# Questions at the surface of esterase YqiA

The target is YqiA, an esterase from Pseudomonadota, an enzyme class that cleaves ester bonds. The binder is a 68-residue minibinder built from three helices. The structures are computed models, and every rise, fall or standstill reported here is likewise a computed estimate, not a measurement.

Target sequence: MIVYLHGFCSSPRSEKATLLGRRMAERALADRFWCEQLPPGPRQAIEFVEGVLAKCRTRPALVGSSLGGYYATHLAEKHDLRAVLINPAAFAYRSLAPAVGRHRNLHTGEPFEFTERHLAELARLEVPRLSHPERFWLLVETGDEVLDYREAVEKYSGARQTVIEGGDHSFRHFADYLDAIIDFSLAP

Starting binder sequence: MSTASESEEERIYREFKKMVRELKEYVESGGDSKKRKEARKKFVKLIFGDLSYEEKLEIMEEYRKLIS

The predicted pose of the binder on its target:
Amino acid sequence: MIVYLHGFCSSPRSEKATLLGRRMAERALADRFWCEQLPPGPRQAIEFVEGVLAKCRTRPALVGSSLGGYYATHLAEKHDLRAVLINPAAFAYRSLAPAVGRHRNLHTGEPFEFTERHLAELARLEVPRLSHPERFWLLVETGDEVLDYREAVEKYSGARQTVIEGGDHSFRHFADYLDAIIDFSLAP
Amino acid sequence: MSTASESEEERIYREFKKMVRELKEYVESGGDSKKRKEARKKFVKLIFGDLSYEEKLEIMEEYRKLIS
Repeated sequence: MIVYLHGFCSSPRSEKATLLGRRMAERALADRFWCEQLPPGPRQAIEFVEGVLAKCRTRPALVGSSLGGYYATHLAEKHDLRAVLINPAAFAYRSLAPAVGRHRNLHTGEPFEFTERHLAELARLEVPRLSHPERFWLLVETGDEVLDYREAVEKYSGARQTVIEGGDHSFRHFADYLDAIIDFSLAP
Repeated sequence: MSTASESEEERIYREFKKMVRELKEYVESGGDSKKRKEARKKFVKLIFGDLSYEEKLEIMEEYRKLIS
């Protein structure tokens, strides 16, 4: 099972989630891919995903982009799982501080509020140091205009790292890594 | 290695990055104008969306209207 965690204001209709789910279907692995709309509150999102992880018959792996990478780091550390992190928000509680207020989901249009309490919840999810860095695979593009990729490179020291010169926050090379991500995630 | 030839798509990505840098500076500059409040809303979308090419084009157009 691969559990995909989308970013803030995003949904299962994200381009990266769609590419990965389609590739898994092409490989006859559609029943081993999970991606659902996360609740906007960080505590609720973690509890929602934990409910899914508890139902997995085999040990799941996590794949997370941006904010979803922050969540994947917390869940992987807490539950002893593998995680693939794509342009992750290594310090999401700082990066999302400007986001306090009302928003609409980028894909569904659903309104939601992001609050100071939600920022506090993000801060409590921080993993200061990875207990098992070898369970993580960091993928970043140095051209990321939204997040400083060097923060992630430092945070995930000891993890497998793929640092691609150029690109942007969307991680433009994602299609090139679909099979490698699936293989890493599903390895015995 | 000449920079003279650039695809339309590469030009759009370059312009999008320039816009993101401008928005970050605008949001960080201090003050509380109507333009800054609107810039914050656009910036939040940029940080957090897994944006398609078409979505980037739409946001760039909205941004150009904001600063005009």

How does the starting design sit? In the model, binder helix 1 runs beside target residues E145, D168 and R172, with Y13, K17 and V20 facing them. Helix 2 brings V44, I47 and F48 to a largely nonpolar surface that includes the target's F8, S95, L96 and A99. In the loop after helix 2, D50 pairs with the target's K16 and hydrogen-bonds to S14, while L51 rests on L106. Helix 3 adds E55, also against L106, and K56, which hydrogen-bonds to S170. This design is the first baseline, and each trial is compared with the baseline of its moment.

## Helix 3, near L106

Trial 1: what happens with I59L, a swap between two nonpolar side chains of equal size on helix 3, where I59 has no steady contact with the target?

Prediction: affinity holds about level, and the baseline stays as it is. L59 has no steady target contact either, which fits a mild change made away from the interface.

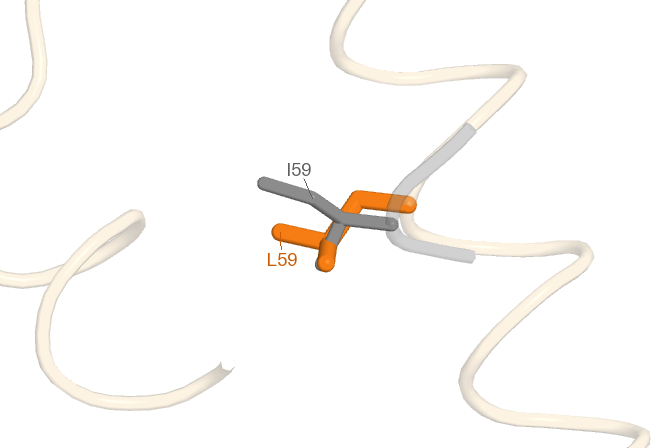
Close-up of I59L, with the old side chain in gray and the new one in orange; no target residue is close enough to be drawn. Each close-up shows one of several predicted models, with close polar atoms joined by dashes; the text goes by what most predictions agree on, which may be fewer bonds.

Trial 2: what if E55, which lies against the target's L106 from helix 3, becomes histidine, as E55H?

Prediction: affinity decreases greatly, and the baseline is kept. The model no longer places the binder with confidence, so there are no reliable new contacts to read. The mutation removes a negative charge, but the contacts don't show why that should cost so much.

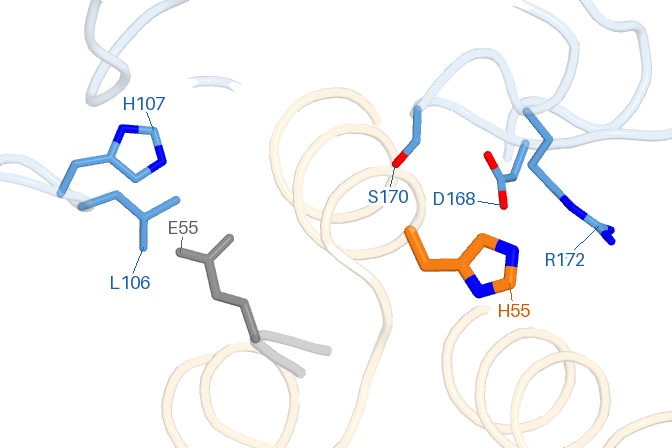
Close-up of E55H laid onto the earlier design's pose, with target residues L106, H107, D168, S170 and R172.

## Helix 2, its loop and the helix beyond

Trial 3: how does the design respond to F48A together with I59L? F48 is a large aromatic on helix 2 covering the target's F8, S95 and L96; I59 still has no steady contact.

Prediction: affinity increases, and the double mutant becomes the baseline. A48 sits only lightly near a group of target residues including F8, C9, S10 and S66. Nearby, I47 now rests on L96 instead of V146, and K24 reaches V146. Since I59L alone is neutral in the starting design, F48A probably accounts for most of the gain, perhaps because a small side chain relieves crowding.

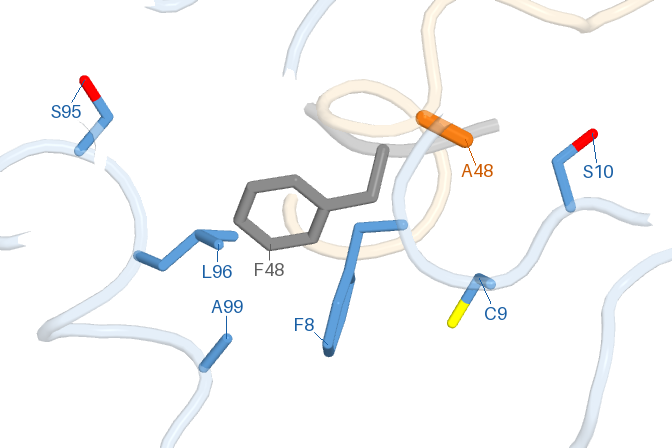
Close-up of F48A, with target residues F8, C9, S10, S95, L96 and A99.

Trial 4: can helix 2 take a larger, more polar side chain in L46Y, where L46 lightly touches the target's V146 and H169?

Prediction: affinity decreases, so the baseline stands. Y46 has the same light contacts, but K56 loses its salt bridge with D168 and K24 its contact with V146. The bulkier ring may disturb its surroundings without earning a contact of its own.

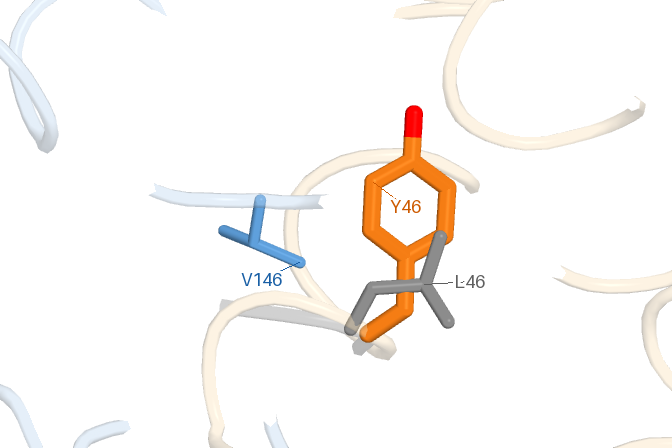
Close-up of L46Y, with target residue V146.

Trial 5: what does E55M do now that, in the current baseline, E55 makes no steady contact with the target?

Prediction: a large decrease in affinity, and no change of baseline. Again the binder has no confidently modelled position. Histidine and methionine both fail to stand in for glutamate here, and both lack its full negative charge, though the contacts leave the cause open.

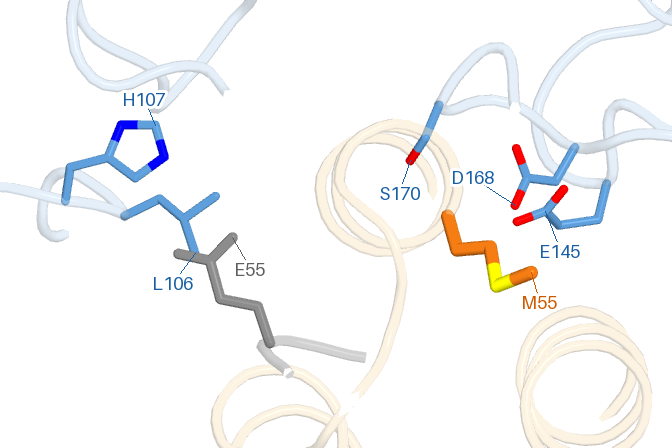
Close-up of E55M laid onto the earlier design's pose, with target residues L106, H107, E145, D168 and S170.

Trial 6: what follows from L46F combined with D50L? L46 lightly touches V146 and H169, while D50, in the loop, hydrogen-bonds to the target's S10 and S14 and forms a salt bridge with K16.

Prediction: affinity decreases greatly, and the baseline remains. The model finds no dependable placement for this pair. Leucine cannot replace the charge or hydrogen bonds of D50, a likely part of the loss, but the trial doesn't separate the two mutations.

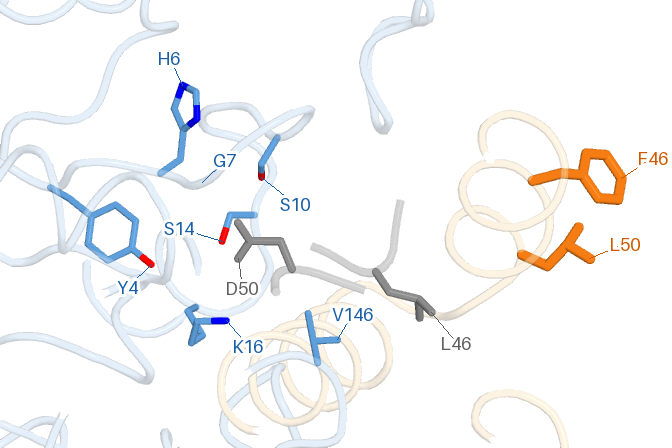
Close-up of D50L and L46F laid onto the earlier design's pose, with target residues Y4, H6, G7, S10, S14, K16 and V146.

## Helix 1, beside E145

Trial 7: what does F16M change on helix 1, where the aromatic ring of F16 lies against the target's E145?

Prediction: affinity increases greatly, making this the new baseline, with A48 and L59 still in place. M16 also rests on E145, so the difference shows up around it: Y13 moves from D168 to G143, V20 reaches V146 and R40 reaches A99. K17 gives up its hydrogen bond to the backbone of G167. A slimmer, more flexible side chain may let the helix settle better.

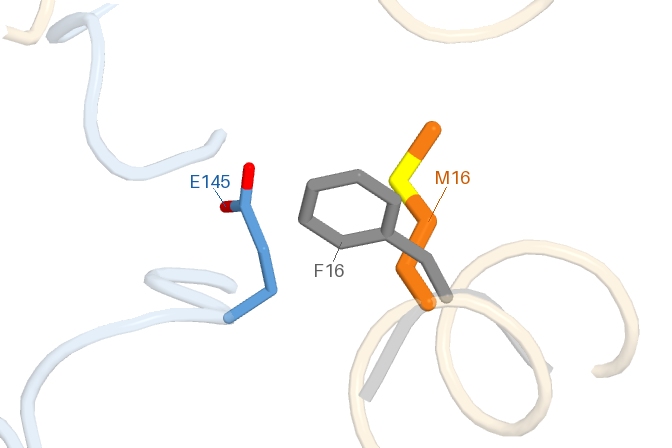
Close-up of F16M, with the old binder laid onto the new pose and target residue E145.

## Helix 2 and the loop, from L106 to P98 and F8

Trial 8: what becomes of the design with K45V and S52N? K45 lies against the target's L106 from helix 2, and S52, in the loop, has no steady contact.

Prediction: affinity decreases, leaving the baseline in place. V45 keeps the contact with L106 and N52 gains none, while D50 no longer packs against S14. Neither mutation can be singled out from this trial, and the contacts offer only a partial explanation.

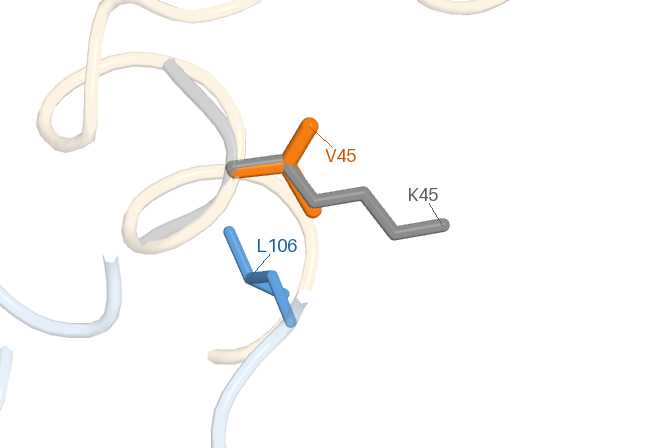
Close-up of K45V, with target residue L106.

Trial 9: how does the interface take F43H with K56Y? F43 covers the target's P98, and K56 forms salt bridges with E145 and D168.

Prediction: affinity falls by a large margin, and the baseline is unchanged. H43 has no steady contact, Y56 has a hydrogen bond to E145 and a contact with S170, and the whole pose shifts. The pair trades a nonpolar contact and a positive charge for more polar, neutral groups, a plausible joint cause.

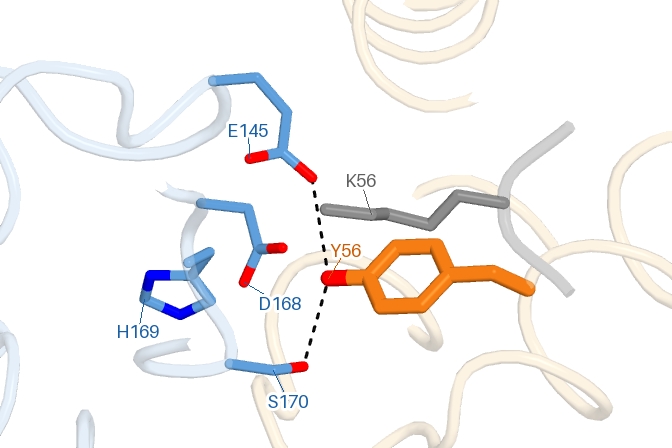
Close-up of K56Y, with target residues E145, D168, H169 and S170.

Trial 10: what if L46Y returns, this time with L51F? L46 lightly touches E145, V146 and H169; L51 hydrogen-bonds to the target's S170 through its own backbone.

Prediction: a large drop in affinity, so the baseline holds. F51 now lies on L106, the backbone hydrogen bond to S170 is gone, and the pose shifts, with Y13, V20 and R40 leaving G143, V146 and A99. L46Y alone lowers the prediction in the previous baseline, but the share due to L51F is unknown.

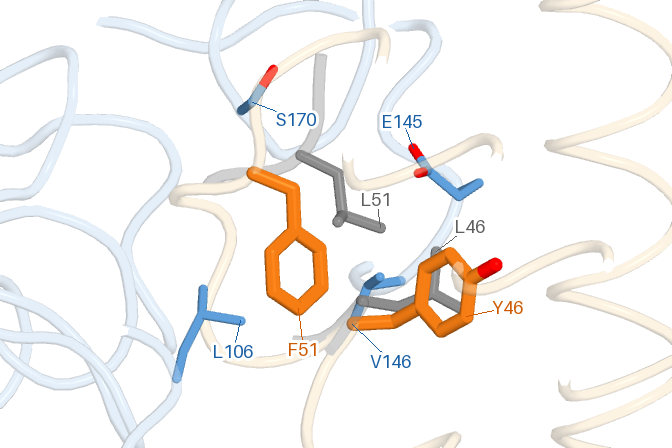
Close-up of L51F and L46Y, with target residues L106, E145, V146 and S170.

Trial 11: does charge matter at two positions without steady target contacts, in K41S on helix 2 and E58K on helix 3?

Prediction: affinity is essentially unchanged, and the baseline carries on. Neither S41 nor K58 gains a steady contact, consistent with both positions lying outside the working interface.

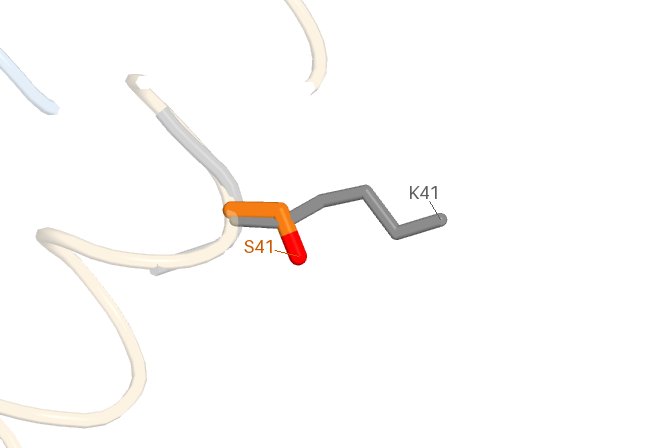
Close-up of K41S; no target residue is close enough to be drawn.

Trial 12: what does V44A do alongside L46Y? V44 packs against the target's F8 and C9, and L46 has its usual light contacts.

Prediction: affinity decreases greatly, and the baseline is retained. A44 only brushes F8, C9, A99 and H103, while Y13 turns from G143 to D168 and R172. Alanine offers less nonpolar surface than valine, which may contribute, but L46Y is present too.

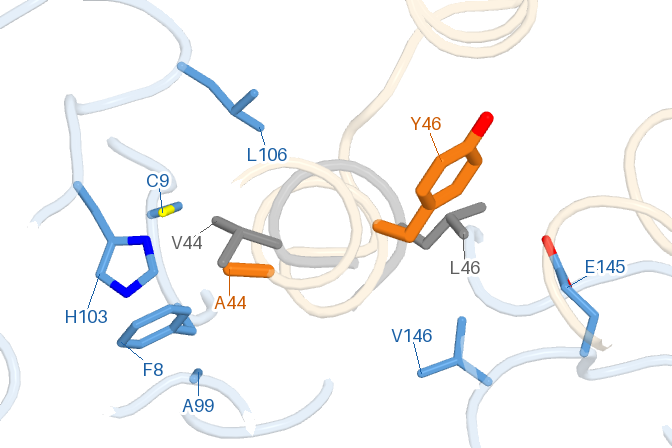
Close-up of V44A and L46Y, with target residues F8, C9, A99, H103, L106, E145 and V146.

## Helices 1, 2 and 3 around V146 and D168

Trial 13: what happens when Y13R on helix 1 joins I47A on helix 2? Y13 packs on the target's G143; I47 covers S95, L96 and V146, and its backbone hydrogen-bonds to S66 and H169.

Prediction: affinity decreases, and the baseline stays. R13 keeps G143 and adds G166, but A47 retains only the backbone hydrogen bond to H169. Lost nonpolar contact at position 47 is a likely factor, though the trial doesn't isolate it.

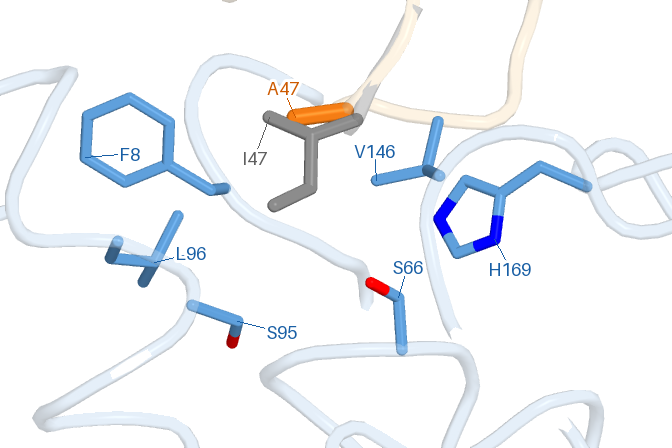
Close-up of I47A, with target residues F8, S66, S95, L96, V146 and H169.

Trial 14: is one positive side chain as good as another in K56R, where K56 forms salt bridges with E145 and D168?

Prediction: affinity stays about where it was, so K56 remains in the baseline. R56 keeps both salt bridges but also comes close to the target's R172, a like charge. The preserved positive charge probably explains the similar result.

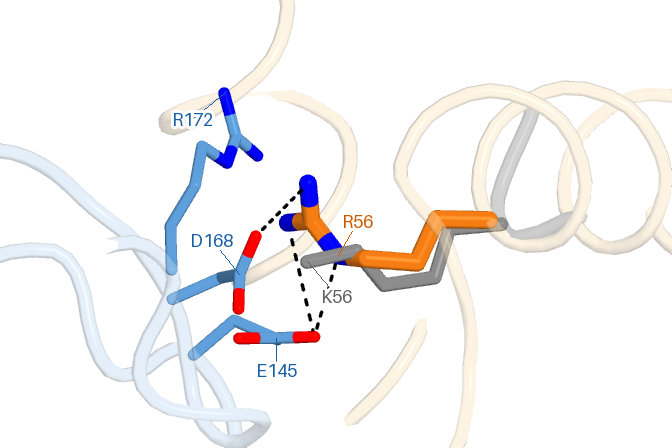
Close-up of K56R, with target residues E145, D168 and R172.

## The loop again, and the A99 edge

Trial 15: what does S52N do on its own, at a loop position with no steady target contact?

Prediction: affinity decreases greatly, and the baseline is kept. N52 touches nothing steadily either, yet the pose shifts: Y13 moves to D168 and R172, while V20 and R40 lose V146 and A99. The contacts don't explain why so small a mutation has this effect.

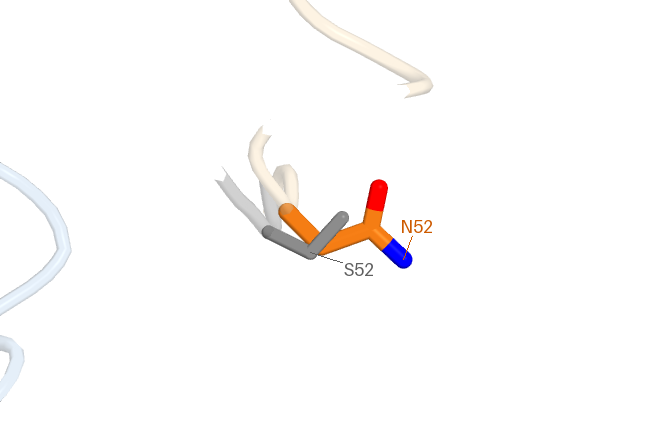
Close-up of S52N; no target residue is close enough to be drawn.

Trial 16: how does E9N with R40Q fare? E9 has no steady contact, and R40 packs against the target's A99 and H103.

Prediction: a large decrease in affinity, with the baseline left standing. N9 hydrogen-bonds to the backbones of G143 and G167, and Q40 to that of V100. Still, the pose shifts, and Y13, K17 and V27 lose contacts with G143, E145 and P98. The new polar contacts evidently don't make up for the change, whichever mutation drives it.

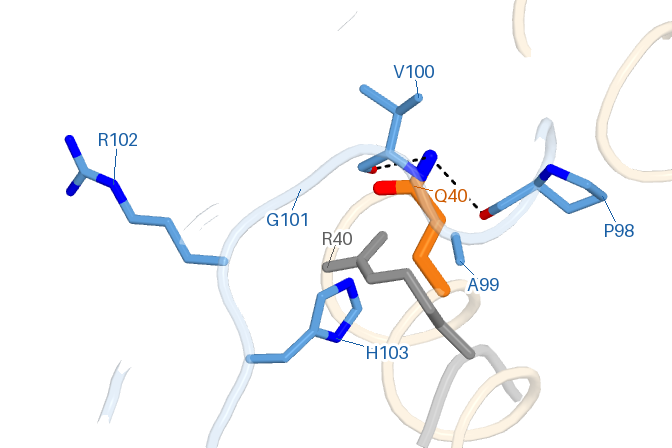
Close-up of R40Q, with target residues P98, A99, V100, G101, R102 and H103.

## The final design and what this target wants

The best design is the baseline set in trial 7, which carries F16M, F48A and I59L. Its predicted affinity is far higher than that of the start, and its interface is confidently modelled.

Final binder sequence: MSTASESEEERIYREMKKMVRELKEYVESGGDSKKRKEARKKFVKLIAGDLSYEEKLELMEEYRKLIS

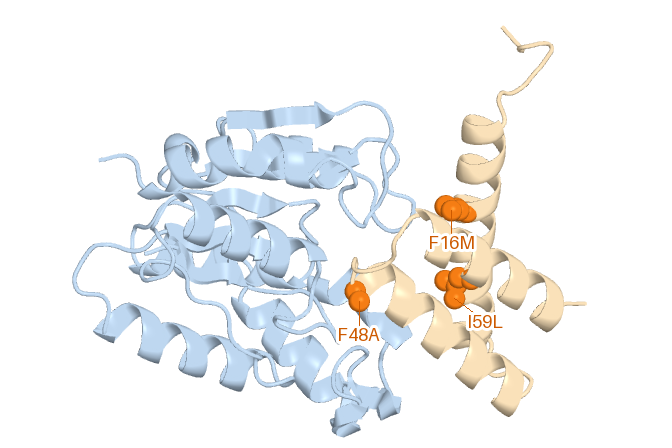
The whole final complex, with the target in pale blue, the binder in pale orange and the side chains that differ from the start as orange spheres.

What do the predictions favor? On helix 1, methionine at position 16 is preferred to phenylalanine beside E145. On helix 2, position 48 seems to want a small side chain, while F43, V44 and I47 supply nonpolar contact to P98, F8, C9, L96 and V146; replacements there accompany losses, though always in pairs. Position 46 is best left as leucine: tyrosine alone lowers the prediction.

Charge matters as well. Position 56 wants a positive side chain facing E145 and D168, and lysine and arginine serve about equally. An acid at D50 suits K16 and the nearby serines, though its replacement is tried only alongside another mutation. E55 tolerates neither histidine nor methionine, for reasons the contacts leave unclear.

What is best avoided? The predictions warn against bulk at position 46, loss of the acid at 55, and asparagine at 52, even though S52 itself touches nothing steadily. A position without target contacts may be free to change, as 59 seems to be, or may quietly hold the pose together.